Engineer: The target is a DUF1440 domain-containing protein, with this sequence: MRTTRIARLWPGLLSGAAAGAAGTTALDVITYLDIAVRGRPTSTTPERTVEAMSRLFGLTVPGTSDVLANRLLGLGALTGYAAGIGMGVLLGLAYALGWRPGLLVATLVATAIALFGTNGPMTVLGVTDPRTWGVAGWISDLIPHLGYGVVTALMLHRLYRSWDR

The starting design is an 84-residue minibinder: GLDFIFDDDDGNLEDFLDSFFGFYDAVKDPNFDPNSPEFKRFVKKAVKLFFRVNFGFLGFLIVYLQKGPEEAEKFLEKFVKKYL

How does it sit on the target?

Analyst: The structures and binding effects are all computed, not measured, and may be mistaken. The binder's second helix supplies most of the interface. Its F50, F51, F55, F57, L58 and L61 lie against a largely hydrophobic helical surface, and its N54 hydrogen-bonds to the backbone of target A83. Further along, binder I62, V63, L65 and Q66 meet the target loop from L59 to P62. The binder's opening loop and other helices add flanking contacts.

Engineer: The first step makes two substitutions in the binder, R52A and N54D. What happens?

Analyst: Predicted binding is reduced, and the model finds no reliable pose. Binder R52 has no steady target partner, whereas N54 bonds to the backbone of target A83. Aspartate cannot donate a hydrogen bond as asparagine does, and it brings charge to a nonpolar patch. That is a plausible cause, though R52A may contribute.

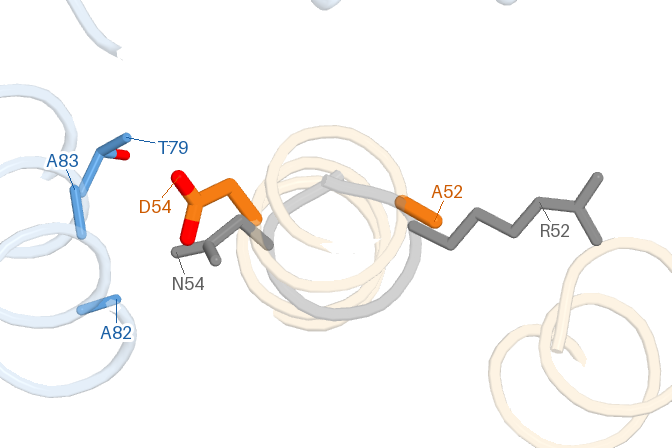
Binder N54D and R52A with target T79, A82 and A83, showing old side chains in gray, new ones in orange and target residues in blue. Only one of the repeated predictions is pictured each time, with dashes for its possible hydrogen bonds; some don't hold up in repeat predictions, and the text doesn't count them.

Engineer: What about L61F?

Analyst: Computed binding goes down. Binder L61 rests against target L75 and L78, and with phenylalanine the complex becomes uncertain. Both side chains are hydrophobic, so the leucine's shape may be what suits this spot.

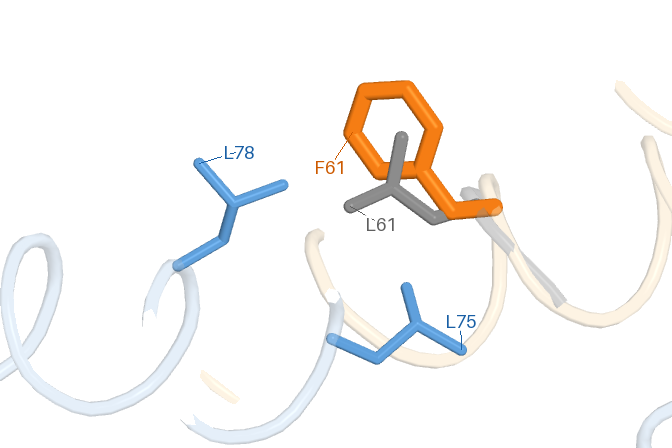
Binder L61F beside target L75 and L78.

Engineer: And D25Y, in the first helix?

Analyst: Predicted binding is essentially unchanged. Binder D25 has no consistent contact, while the tyrosine hydrogen-bonds to target R8. Such a bond competes with water and may yield little net gain. The starting design remains the current lead.

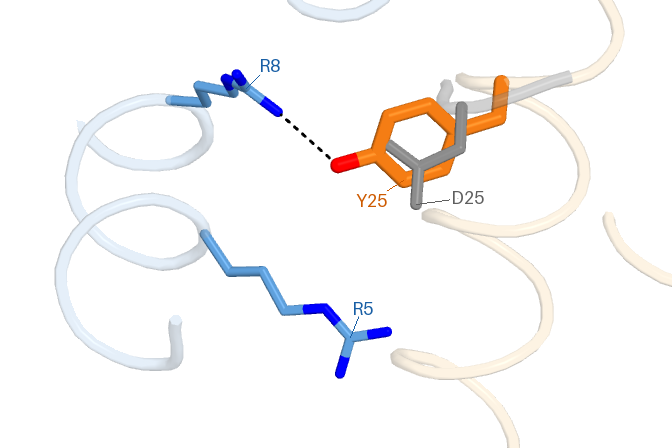
Binder D25Y with target R5 and R8.

Engineer: How do L65F and F79L fare together?

Analyst: That variant is less likely to bind, by the model. In the current lead, binder L65 touches target P62, R71 and L75, and binder F79 meets target F57. The variant cannot be placed reliably. One side chain grows while the other shrinks, and either could disturb the fit.

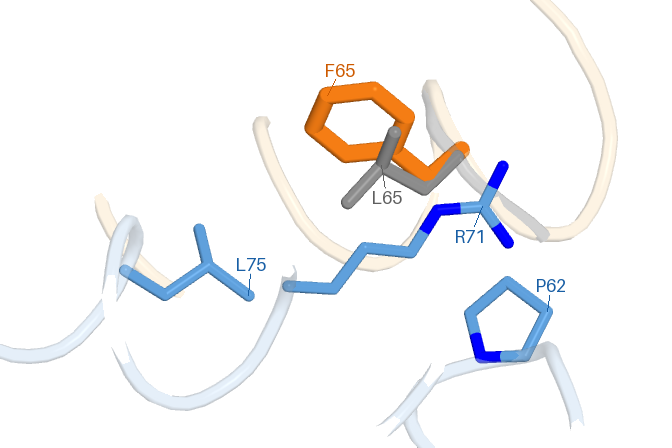
Binder L65F among target P62, R71 and L75.

Engineer: What does L2M do in the opening loop?

Analyst: Computed binding stays about level. The leucine contacts target V124 and L125, while methionine contacts target L56 and L125. This looks like an even trade of hydrophobic partners, and it is not carried forward.

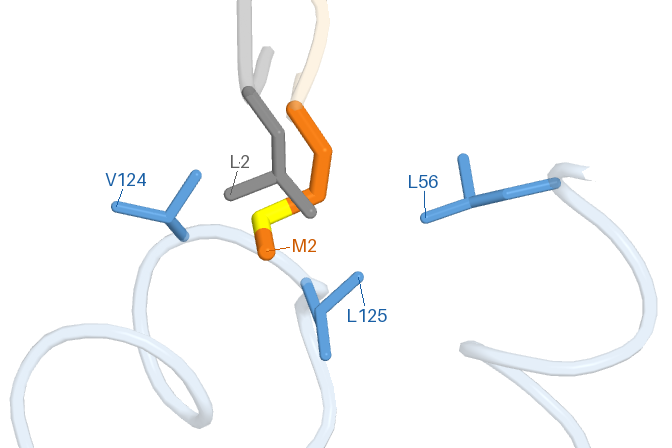
Binder L2M with target L56, V124 and L125.

Engineer: The next step is F57R.

Analyst: Predicted binding is sharply reduced. Binder F57 lies on target L78 and A82, and the arginine variant has no dependable pose. A long, positively charged side chain may be hard to accommodate against those nonpolar residues.

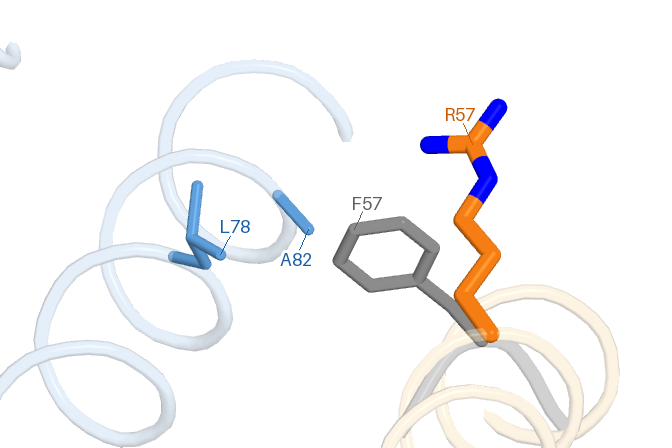
Binder F57R, laid onto the earlier design's pose, with target L78 and A82.

Engineer: What comes of F21D with F51Y?

Analyst: Predicted binding is improved, and both substitutions enter the current lead. Binder Y51 keeps the ring's contact with target P121 and adds a hydrogen bond to the backbone of target G117, which its hydroxyl makes possible. Binder F21 touches target R5, whereas D21 has no steady partner here. Binder Y24 also gains contact with target W99. The new bond is an appealing explanation, but neither substitution is tested alone.

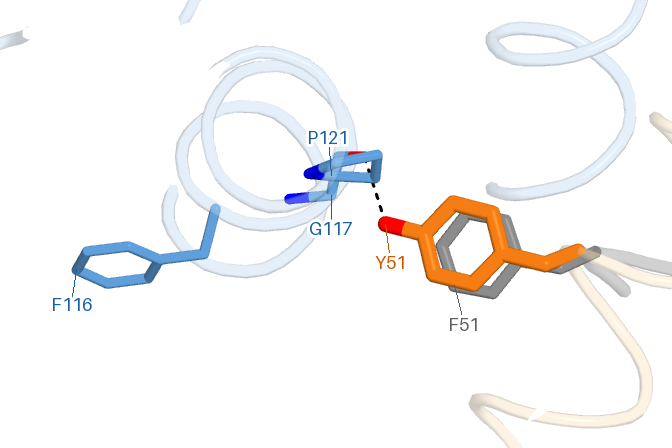
Binder F51Y with target F116, G117 and P121.

Engineer: On that design, what about F16I and F57Y?

Analyst: Computed binding goes down steeply, and no trustworthy pose emerges. Beforehand, binder F16 contacts target L90, and binder F57 contacts target L78 and A82. Isoleucine may lack the ring's reach, or the tyrosine may be too long for its site. The pair leaves the cause open.

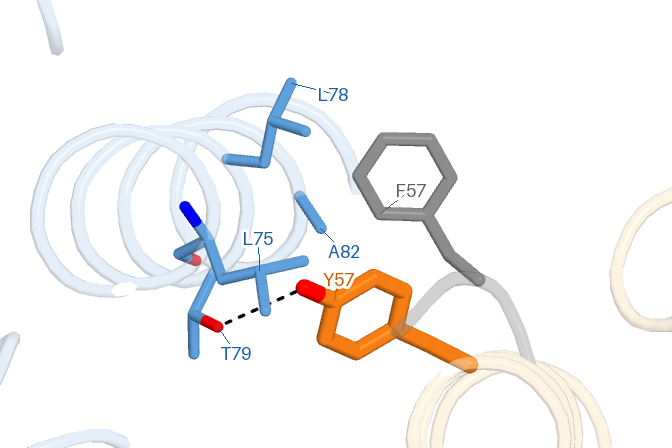
Binder F57Y with target L75, L78, T79 and A82.

Engineer: And F57L combined with L58V?

Analyst: By the model, the design is less likely to bind. Binder L57 only grazes target A82 and loses target L78. Binder V58 keeps target M53 but exchanges target V50 and L75 for T79. Smaller side chains probably fill this surface less well, although the cost cannot be assigned to either one.

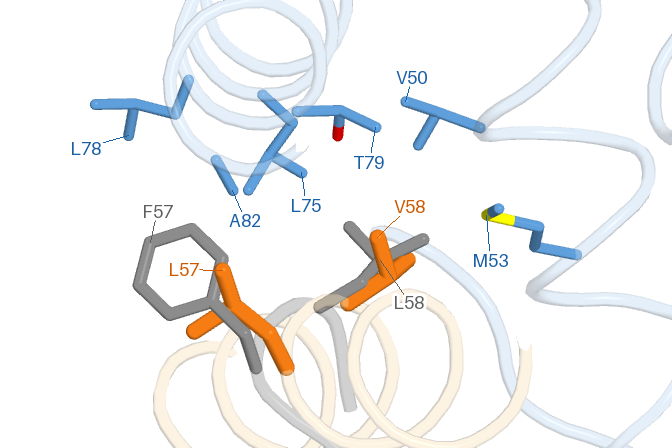
Binder L58V and F57L with target V50, M53, L75, L78, T79 and A82.

Engineer: What is the effect of L65K?

Analyst: Predicted binding is greatly reduced. Binder L65 sits against target P62 and R71 in the current lead, and with lysine the model cannot settle on a placement. A positive charge near that arginine could be unfavorable, as could losing the branched hydrophobic tip.

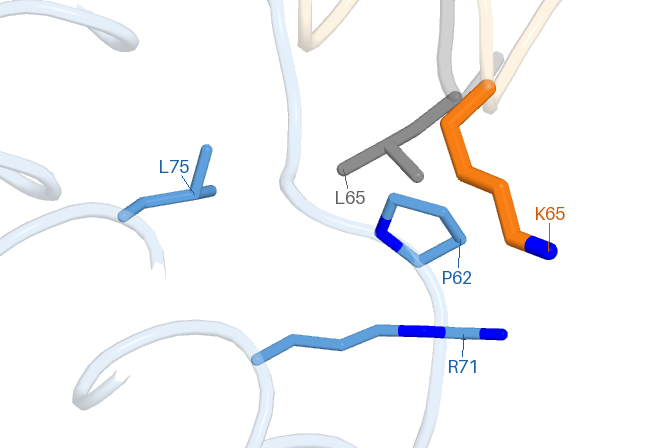
Binder L65K near target P62, R71 and L75.

Engineer: And L65A at the same position?

Analyst: Computed binding again goes far down, with no reliable pose. Alanine is uncharged but probably too short to replace the leucine against target P62 and R71. Lost hydrophobic packing would explain both this result and the lysine one.

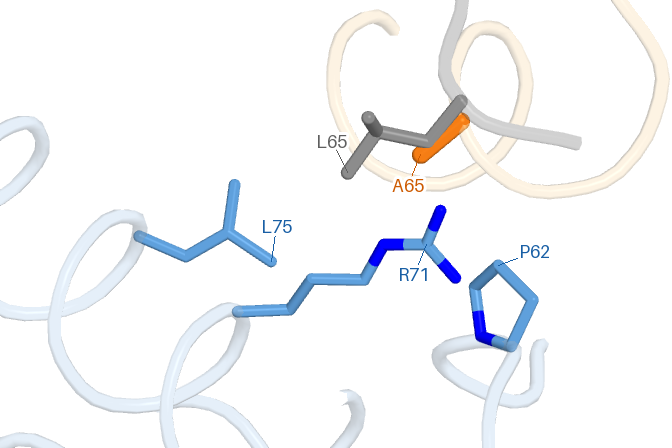
Binder L65A near target P62, R71 and L75.

Engineer: The next step pairs F50V with L65K.

Analyst: The model rates it much less likely to bind and leaves its placement uncertain. Binder F50 covers target A83, G86, M87 and L90, a patch valine is unlikely to span. But L65K alone already brings a large predicted loss, so this says little about F50V.

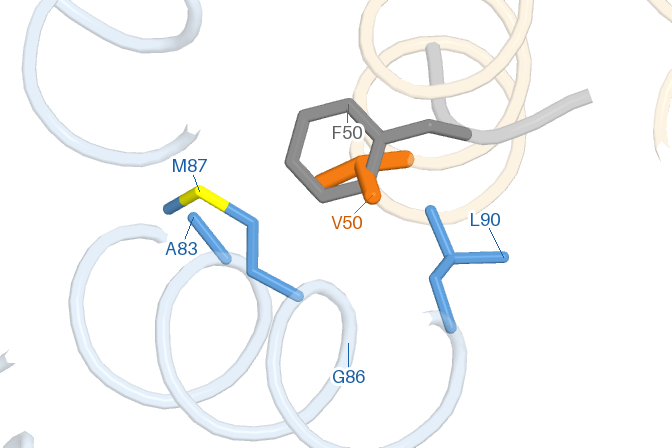
Binder F50V with target A83, G86, M87 and L90.

Engineer: How does Q66F do?

Analyst: Predicted binding is reduced. Binder Q66 hydrogen-bonds to the backbone of target T60 and touches target P62. Phenylalanine contacts target V61, P62 and R71 but cannot make that bond. Binder N54 and I62 gain packing against target A83 and L75 respectively, yet binder L65 loses target P62 and R71, and binder F57 loses target L78. The ring seems to take over its neighbor's partners at a net cost.

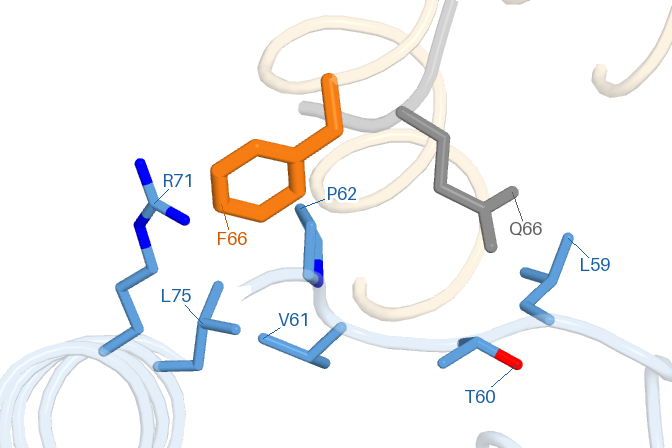
Binder Q66F with target L59, T60, V61, P62, R71 and L75.

Engineer: What happens with F16W?

Analyst: Computed binding goes up strongly, and W16 joins the current lead. The phenylalanine touches target L90, while tryptophan reaches both L90 and L93. Nearby, binder L17 gains target L97, and binder F20 trades target A94 for G98. The larger ring plausibly seats the first helix better on this leucine-rich surface.

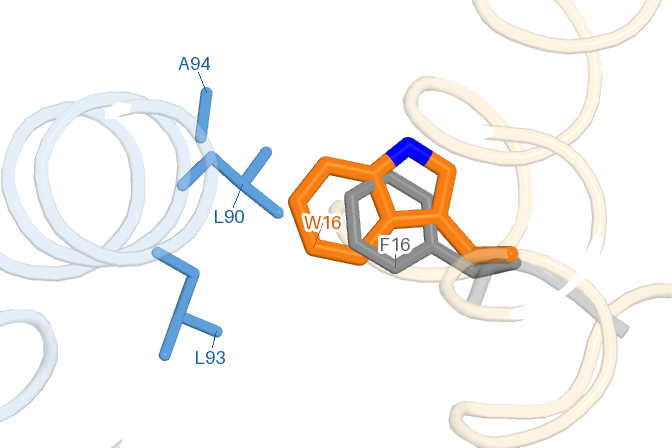
Binder F16W with target L90, L93 and A94.

Engineer: From there, what about F23M?

Analyst: The design is more likely to bind, by the model, so M23 is kept too. Binder F23 rests on target W99, whereas methionine only brushes target L97. Elsewhere, binder E14 gains a salt bridge with target R5, binder F20 reaches target R8, and binder L2 meets target P121. Meanwhile binder W16 loses target L90 and L93, and binder L17 loses target L97. The flexible methionine may let the helix resettle, but its own contact does not explain the gain.

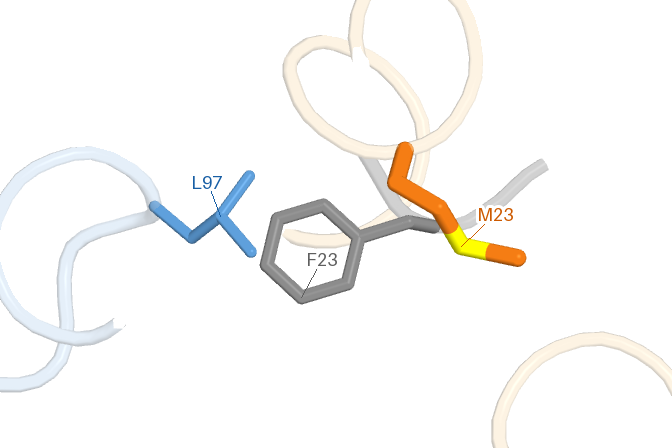
Binder F23M near target L97, with the old binder laid onto the new pose.

Engineer: What does E14F do?

Analyst: It leaves predicted binding about the same and is not kept. The salt bridge to target R5 disappears, the phenylalanine finds no steady partner, and binder F20 picks up target L93. That particular salt bridge appears dispensable.

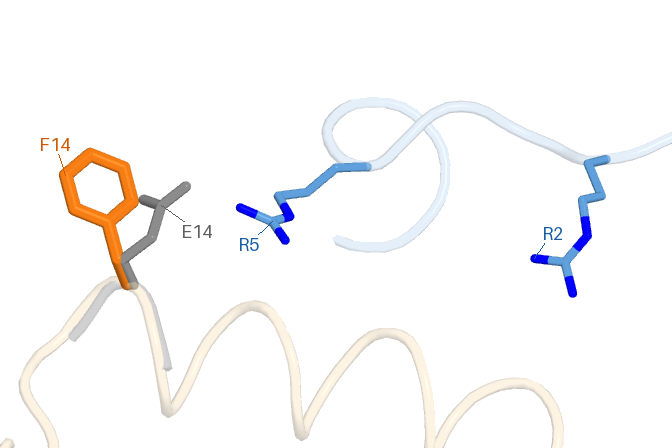
Binder E14F with target R2 and R5.

Engineer: And F57D?

Analyst: Computed binding hardly moves, and the current lead stands. Aspartate gives up the ring's contacts with target L78 and A82 and forms no lasting replacements. The contacts do not explain why this is tolerated when arginine is not. Perhaps a short side chain stays out of the way, or the substitutions carried since then make the position less critical.

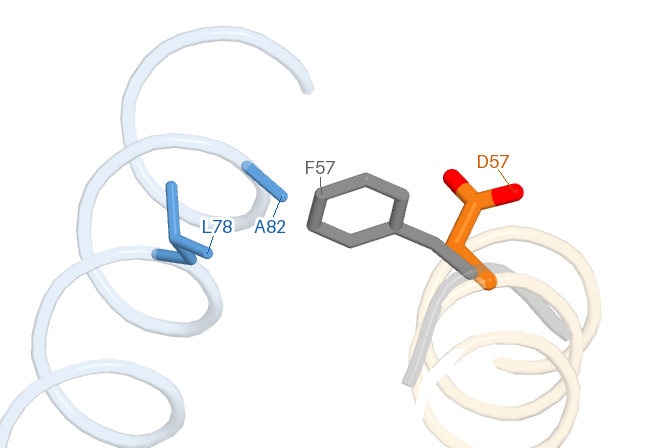
Binder F57D with target L78 and A82.

Engineer: How about L61R?

Analyst: Predicted binding is reduced. Binder L61 touches target L75 here, while arginine touches both L75 and L78. The wider reach presumably fails to repay the cost of a charge beside leucines. Together with L61F, this suggests a preference for a compact aliphatic side chain.

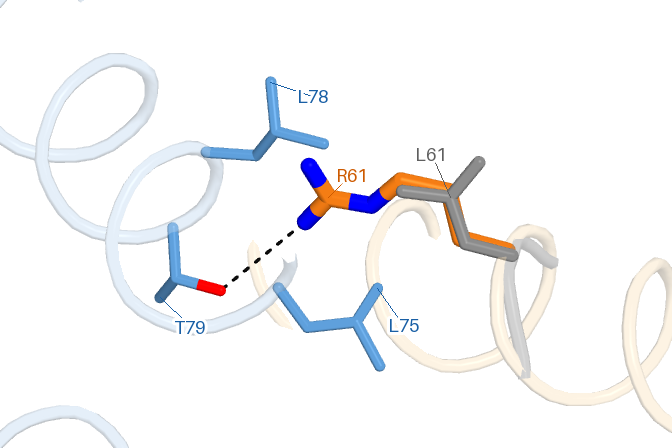
Binder L61R with target L75, L78 and T79.

Engineer: Which design ranks highest overall?

Analyst: The one carrying F16W, F21D, F23M and F51Y, which by the model is far more likely to bind than the start. Its sequence is: GLDFIFDDDDGNLEDWLDSFDGMYDAVKDPNFDPNSPEFKRFVKKAVKLFYRVNFGFLGFLIVYLQKGPEEAEKFLEKFVKKYL

Its interface is confidently predicted. The second helix remains central, while in the first helix binder E14, D18 and D21 form salt bridges with target R5, and binder D21 and D25 with target R8.

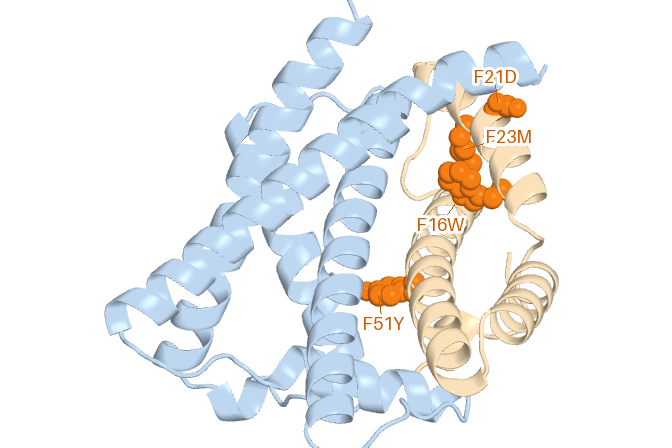
The whole final complex, with the target pale blue, the binder pale orange and side chains that differ from the start as orange spheres.

Engineer: So what does this target want from a binder?

Analyst: The predictions favor a hydrophobic helical face built from binder F50, F55, L58, L61, I62 and L65. Single substitutions support leucine at 61 and especially 65, while the rest are inferred from contacts or paired changes. Within that face, they favor polar groups that reach the target's backbone: binder Y51 to target G117 and binder N54 to target A83. At binder position 66, glutamine is preferred to phenylalanine.

In the binder's first helix, they favor tryptophan at 16 and methionine at 23, although neither packs firmly on the target in the final pose. Acidic residues there complement target R5 and R8, but binder positions 14 and 25 each tolerate an aromatic replacement.

The predictions argue against positive charge at binder positions 57, 61 and 65, a ring at 61, and shortening 65 to alanine. They also caution against giving up a backbone hydrogen bond, or judging a substitution by its added contacts alone.